Scientist: The target is a multiubiquitin domain-containing protein from an unclassified Hydrogenophaga, possibly just one domain of it, and the binder is an 87-residue helical minibinder.

The target sequence is: MTAENTSAAKDSDRKQVYKITIDKVHFDVLQPLISGAALLQLAGKVPVDQFGVYIKRKGAQPERIGLDEDVDLREPGVEHFVTLPLDQTEG

The starting design is: SLFRSYARRIREIIRSFDSENFREELSQAKNPREFLQEIAVQFLFVAMDEPIDEEVIENLRNLVNFLREHGMDKTADDMIRQFKAFQ

What is the site like?

Colleague: The target's strands present a largely hydrophobic surface, including Y54, V82, L84 and P85. Its loops add P62 and charged residues such as D23, K24 and K56. All the structures and binding effects here are computed predictions, not laboratory measurements.

Scientist: The first step is F45W. The binder's F45, in helix 3, rests against the target's Y54, I55, K56, P62 and V82. What does a larger ring do?

Colleague: It is predicted to be severely damaging. Of those partners, the tryptophan keeps only K56. The binder's D49 gains a salt bridge to that lysine, while its M48 leaves the target's H80. The double ring probably cannot settle where phenylalanine fits.

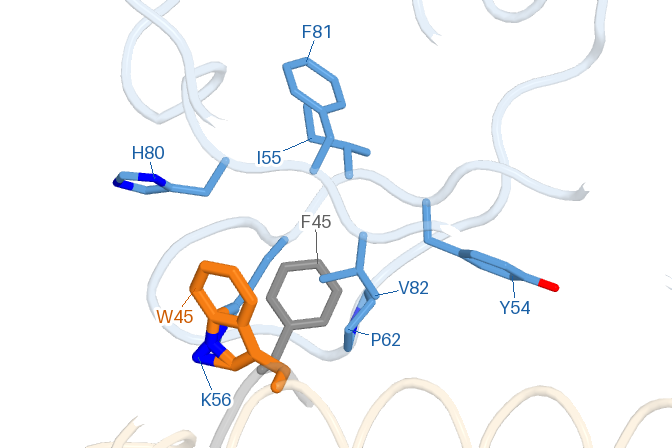
F45W, with the old side chain in gray, the new one in orange, and target residues including Y54, K56, P62 and V82 in blue. These views use one predicted model apiece and draw its polar contacts as dashes; only those that persist from model to model count as bonds in the text.

Scientist: Back on the starting design, what about Q82L in helix 5? That glutamine lies against the target's D23.

Colleague: This edit is computed to be favorable, giving the best design so far. Leucine stays against D23, and the binder's F86 now reaches it too, although the binder's R81 comes near the target's like-charged K45. Leucine suits helices, so it may steady this one and help position F86.

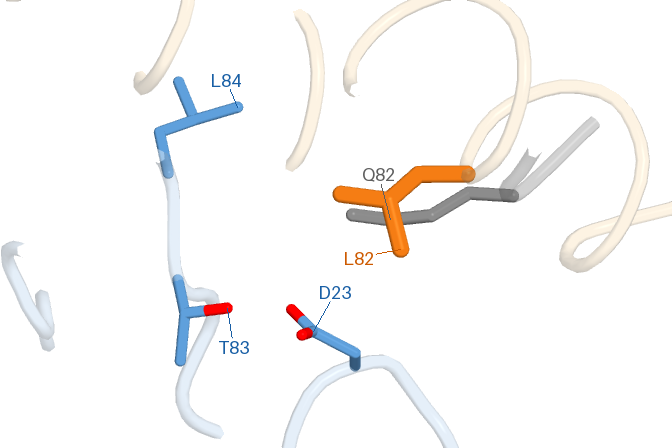
Q82L beside the target's D23, T83 and L84.

Scientist: With L82 in place, the next step combines R33S, Q37S and M72Y. The binder's R33 grazes the target's Q88 and T89, and its M72 meets the target's D87. Its Q37 touches the target's L84 and hydrogen-bonds to Y54 and the backbone of P85.

Colleague: Together they are computed to be strongly unfavorable, and the binder cannot be placed reliably. Serine may be too short for glutamine's hydrogen bonds, but the edits can't be separated.

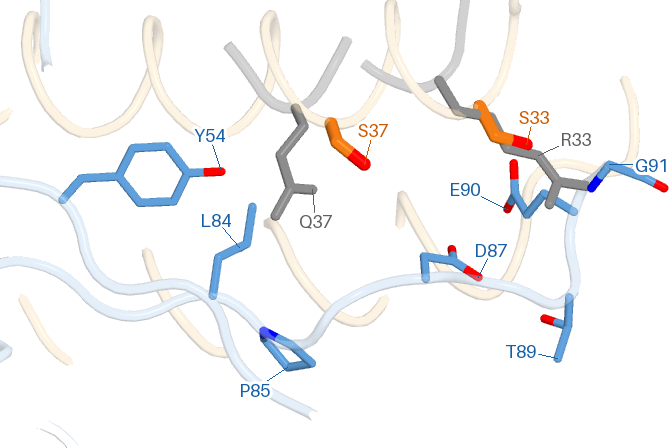
Q37S and R33S, with target residues including Y54, L84, P85 and T89.

Scientist: What about M72H, M79G and F86L? On the target, the first of these residues touches D87, the second L84, and the third D23 and K24.

Colleague: That set is predicted to be very damaging, with no trustworthy bound arrangement. Glycine could loosen helix 5 and leucine offers less surface than phenylalanine, though any of the three might contribute.

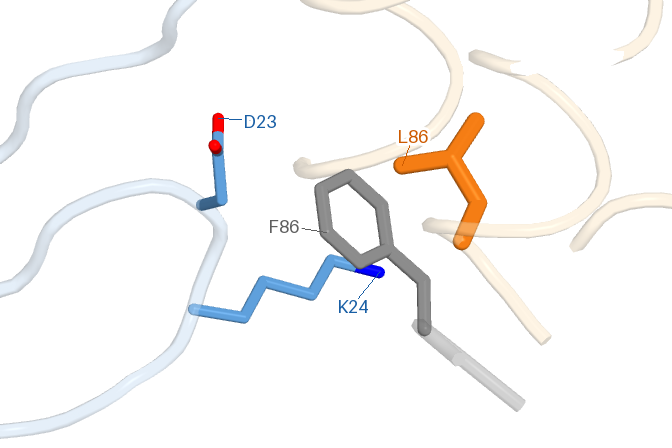
F86L near the target's D23 and K24.

Scientist: Suppose F86L comes with Q42E and F45L instead. The binder's Q42 leans on the target's P62, which also borders the patch under the binder's F45.

Colleague: This step is computed to be highly unfavorable as well, leaving the binder's position uncertain. Losing both aromatic rings is a plausible cause, but the new glutamate could matter too.

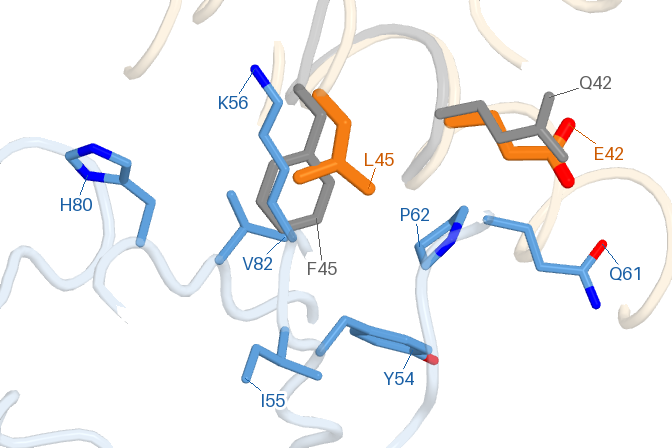
F45L and Q42E, with target residues including Y54, K56, P62 and V82.

Scientist: Next come Q42D, D78S and A85R. The glutamine touches the target's P62, the aspartate touches its P85, and the alanine has no lasting partner.

Colleague: The combination is predicted to be advantageous, so all three join Q82L in the best design so far. The binder's D42 and S78 keep the proline contacts, and its R85 hydrogen-bonds to the backbone of the target's D23. The binder's Y6 also reaches the target's P62, and its R81 no longer sits close to the target's K45. The added bond and reduced repulsion may both help, but no single edit can take the credit.

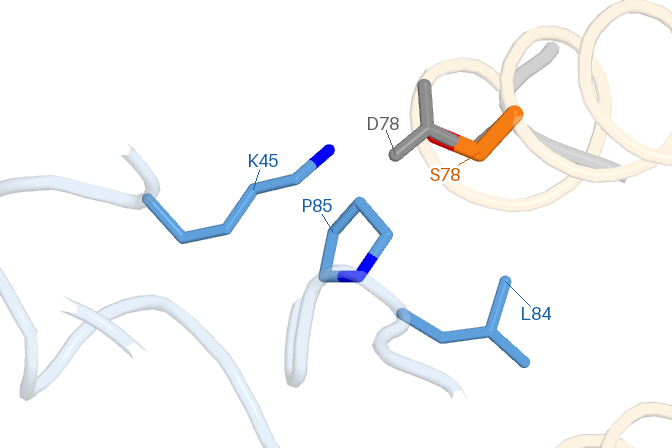
D78S beside the target's K45, L84 and P85.

Scientist: In that design, the binder's M48 lies against the target's K24. How does M48L fare?

Colleague: It is predicted to be tolerated, with no real gain, so methionine stays. Leucine touches the target's K24 and V82, while the binder's Y6 loses the target's K56. Either hydrophobic side chain seems adequate here.

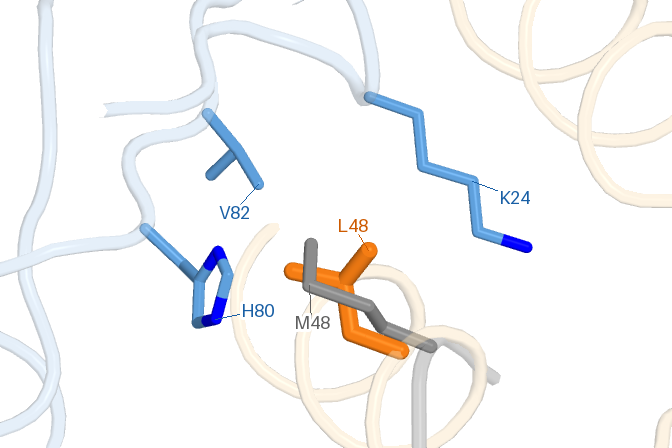
M48L with the target's K24, H80 and V82.

Scientist: And F3T, A40Y and F45S? The binder's F3 touches the target's K58 and G59, its A40 skims the target's L84, and its F45 covers the patch around the target's Y54.

Colleague: They are computed to be strongly unfavorable. No dependable complex emerges. Serine would probably leave the hydrophobic patch uncovered, and tyrosine might crowd the space alanine occupies, but neither effect is isolated.

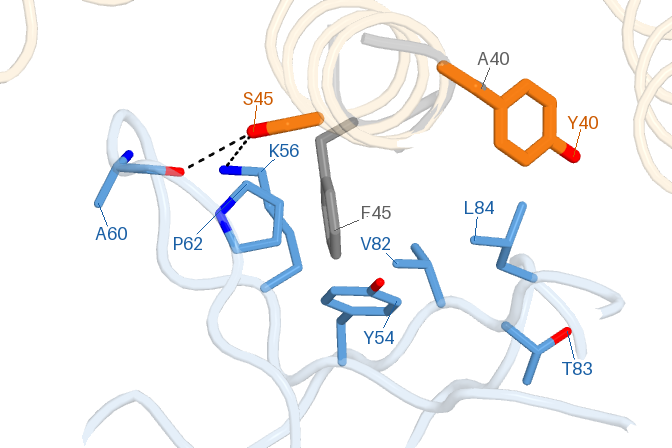
F45S and A40Y, with target residues including Y54, P62, V82 and L84.

Scientist: What if F3I comes alone, replacing the ring that meets the target's K58 and G59?

Colleague: That is computed to be neutral, and it isn't carried forward. Isoleucine finds no stable partner, and the binder's Y6 slips off the target's K56 and P62. These helix 1 contacts apparently contribute little.

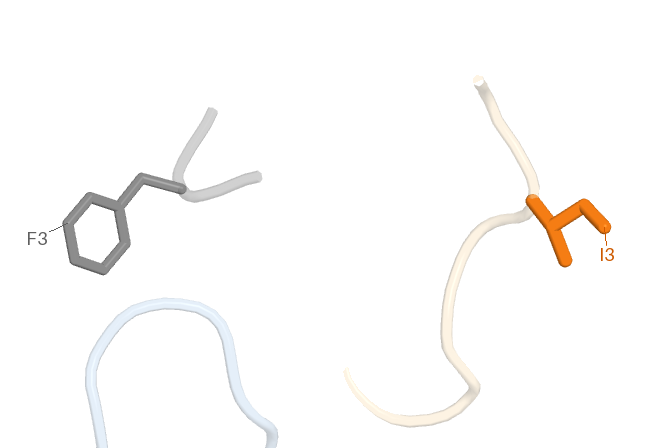
F3I, with the old binder laid onto the new pose and no target residue close enough to be drawn.

Scientist: The next step is F86Y. The binder's F86 rests on the target's D23 and K24, and its backbone hydrogen-bonds to that lysine. What does adding a hydroxyl do?

Colleague: It is predicted to be damaging. Tyrosine still lies against K24 but loses D23 and the backbone bond. Accommodating the hydroxyl may shift the end of the helix.

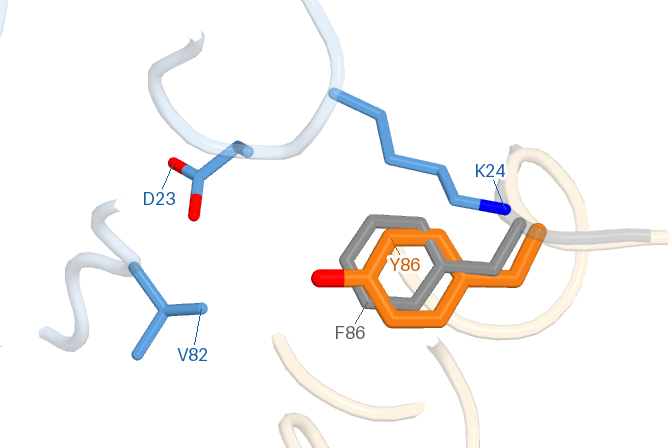
F86Y beside the target's D23, K24 and V82.

Scientist: And F86G, which takes away the side chain touching the target's D23 and K24?

Colleague: That too is computed to be unfavorable. Glycine holds no persistent contact, the binder's M79 leaves the target's L84, and its Y6 leaves the target's K56. Both edits suggest that the plain phenyl ring helps seat this end of helix 5.

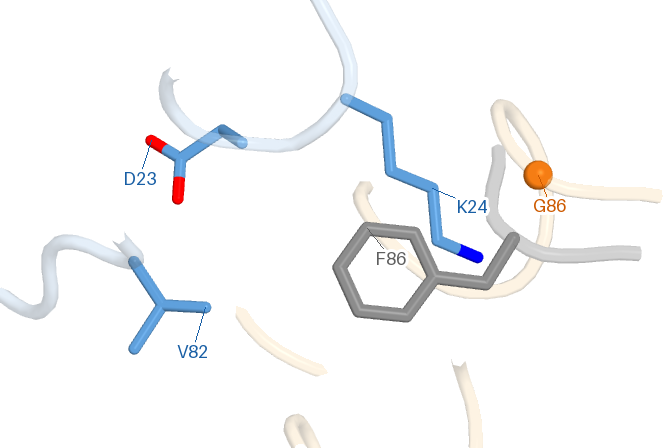
F86G with the target's D23, K24 and V82.

Scientist: How about F45A alone, putting a methyl group where the ring meets the target's Y54, I55, K56, P62 and V82?

Colleague: Alanine is predicted to be severely damaging. It retains only K56 and P62, and the binder's L44 loses the target's V82. The target's K56 gains a contact with the binder's M48 and a salt bridge with its D49, evidently without compensating. Since tryptophan also fares badly, the patch seems to need phenylalanine's size and shape.

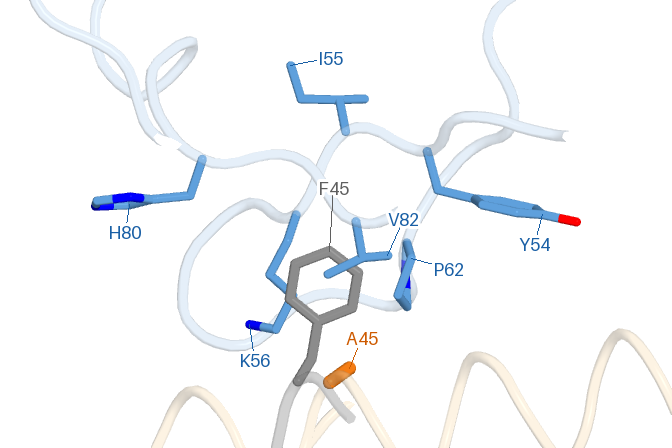
F45A among the target's Y54, I55, K56, P62, H80 and V82.

Scientist: Now take A40S, L44F and F86E. On the target, the alanine brushes L84, the leucine touches V82 and L84, and the phenylalanine meets D23 and K24.

Colleague: This step is computed to be highly unfavorable. Serine still brushes the target's L84, and the binder's F44 adds the target's D23 to leucine's partners. Glutamate forms a salt bridge with the target's K24 but gives up D23 and the backbone bond, and the binder's T75 loses the target's L84. Removing one ring or squeezing in the other may outweigh the new charge pair.

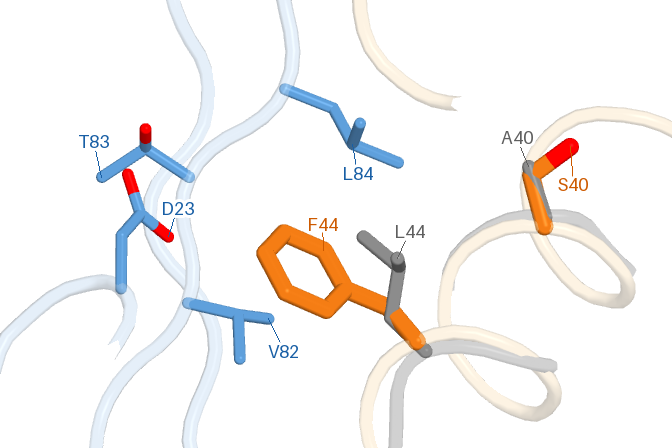
L44F and A40S near the target's D23, V82, T83 and L84.

Scientist: What happens with V41W, D42L and H70N? The valine sits on the target's Y54 and P62, the aspartate touches that same proline, and the histidine has no regular target contact.

Colleague: They are predicted to be very damaging, and where the binder sits becomes unclear. Tryptophan may be too bulky for valine's place, a helical turn from the binder's F45, although the other edits could share the blame.

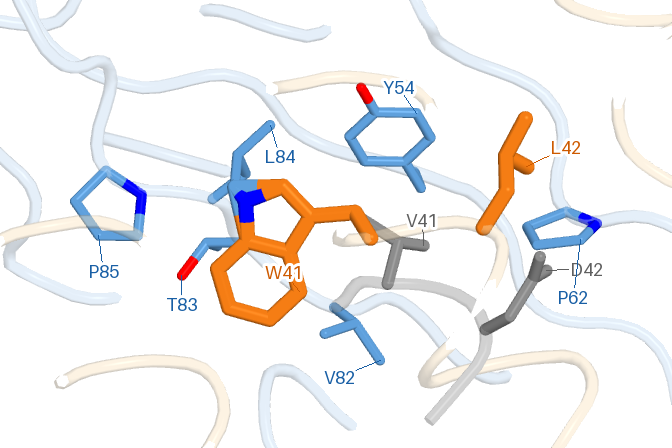
V41W and D42L, with target residues including Y54, P62 and L84.

Scientist: Another step introduces tyrosines through F3Y, K74Y and S78Y. The phenylalanine touches the target's K58 and G59, while the lysine and serine both touch its P85.

Colleague: All three together are predicted to be tolerated, leaving the best design so far unchanged. The binder's Y3 keeps only the glycine, and its Y74 keeps the proline. Its Y78 hydrogen-bonds to the target's K45 and T83 and lies against F51, T83, L84 and P85. Meanwhile the binder's M48 gains the target's V82, but its Y6 and L44 lose the target's P62 and L84, respectively. Gains and losses may cancel, though the contacts alone don't explain the lack of benefit.

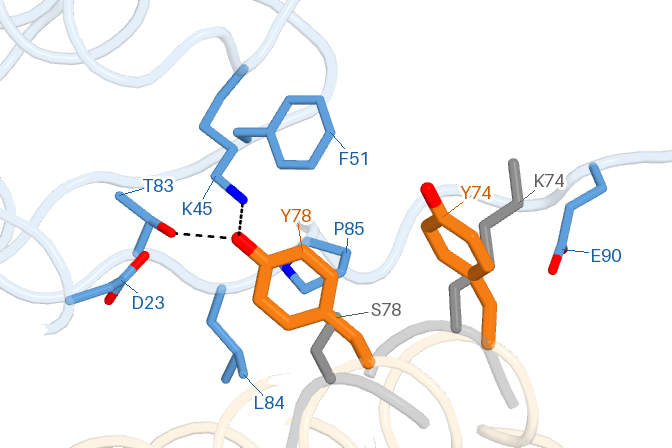
S78Y and K74Y, with target residues including K45, F51, T83 and P85.

Scientist: The binder's Y6 lies along the target's K56, Q61 and P62. What does Y6A do?

Colleague: It is computed to be about neutral and is not kept. Alanine makes no lasting target contact, which again suggests that helix 1 carries little of the interface.

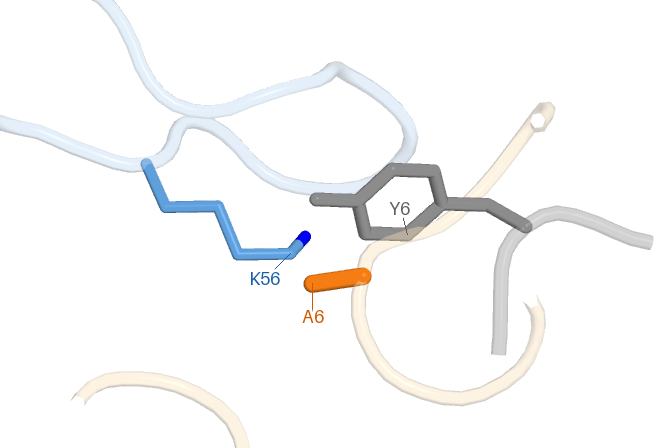
Y6A near the target's K56, with the old binder laid onto the new pose.

Scientist: And M79E, where the methionine rests on the target's L84?

Colleague: Glutamate is predicted to be tolerated, but brings no advantage, so methionine remains. The new side chain only grazes L84, while the binder's F86 gains the target's V82. That small rearrangement may make up for the reduced contact.

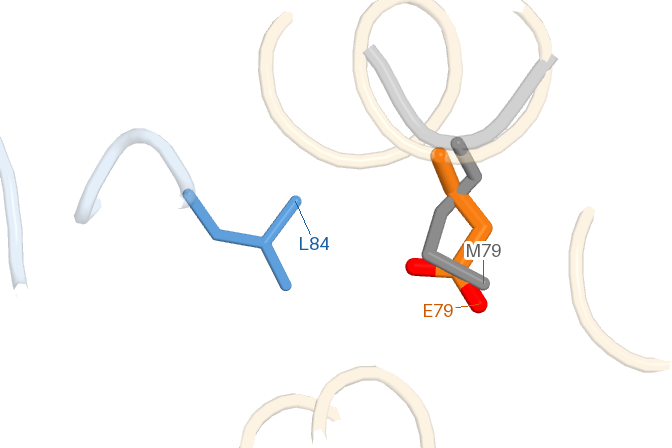
M79E beside the target's L84.

Scientist: What about R33S, Q37F and L44M? On the target, the arginine skims D87 and Q88, the glutamine touches L84 and hydrogen-bonds to Y54 and the P85 backbone, and the leucine covers V82 and L84.

Colleague: The set is computed to be strongly unfavorable. Phenylalanine spreads over the target's Y54, L84, P85 and L86, but the hydrogen bonds are gone. Methionine keeps only the target's V82, serine just brushes its Q88, and the binder's F86 loses the target's D23. Extra hydrophobic contact may be a poor substitute for glutamine's bonds, though the other edits could also be responsible.

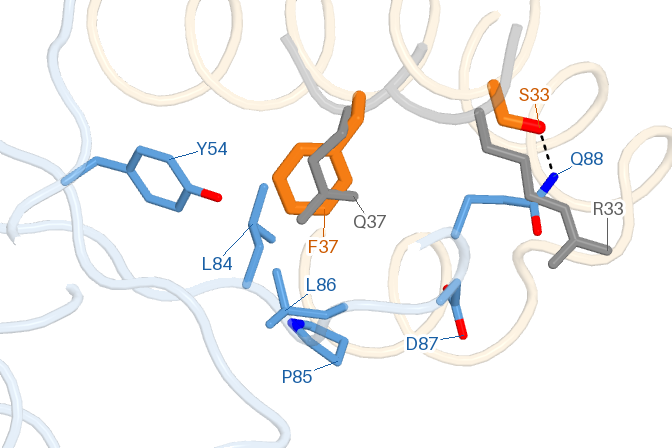
Q37F and R33S, with target residues including Y54, L84, P85 and Q88.

Scientist: So which design comes out best overall?

Colleague: The one carrying Q42D, D78S, Q82L and A85R, which is computed to be far more favorable than the start.

Its sequence is: SLFRSYARRIREIIRSFDSENFREELSQAKNPREFLQEIAVDFLFVAMDEPIDEEVIENLRNLVNFLREHGMDKTADSMIRLFKRFQ

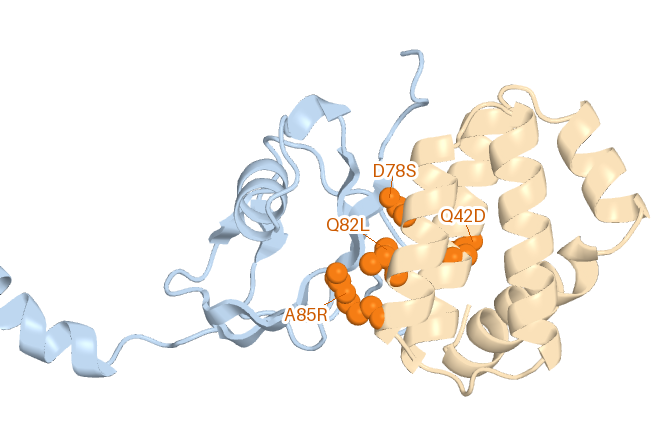
The whole final complex, with the target in pale blue, the binder in pale orange, and side chains that differ from the start as orange spheres.

Scientist: What does this target want from a binder?

Colleague: The predictions favor a closely fitted hydrophobic face on helix 3, covering the target's Y54, P62, V82 and L84. The clearest preference is for phenylalanine at binder position 45. Nearby, they appear to favor the binder's aliphatic V41 and L44 and hydrogen-bonding Q37, though that evidence comes only from combined edits.

On helix 5, they favor leucine at 82 against the target's D23, and phenylalanine at 86 against its D23 and K24. The binder's D42, S78 and R85 are favorable as a group. Its T75 hydrogen-bonds to the target's backbone, but no edit tests its importance. Binder positions 3, 6, 48 and 79 accept some change, as do 74 and 78 in the tyrosine combination.

The predictions argue against enlarging or shrinking the binder's F45, adding a hydroxyl to its F86 or removing that ring, and counting on a new salt bridge or extra contacts to make up for a disturbed fit.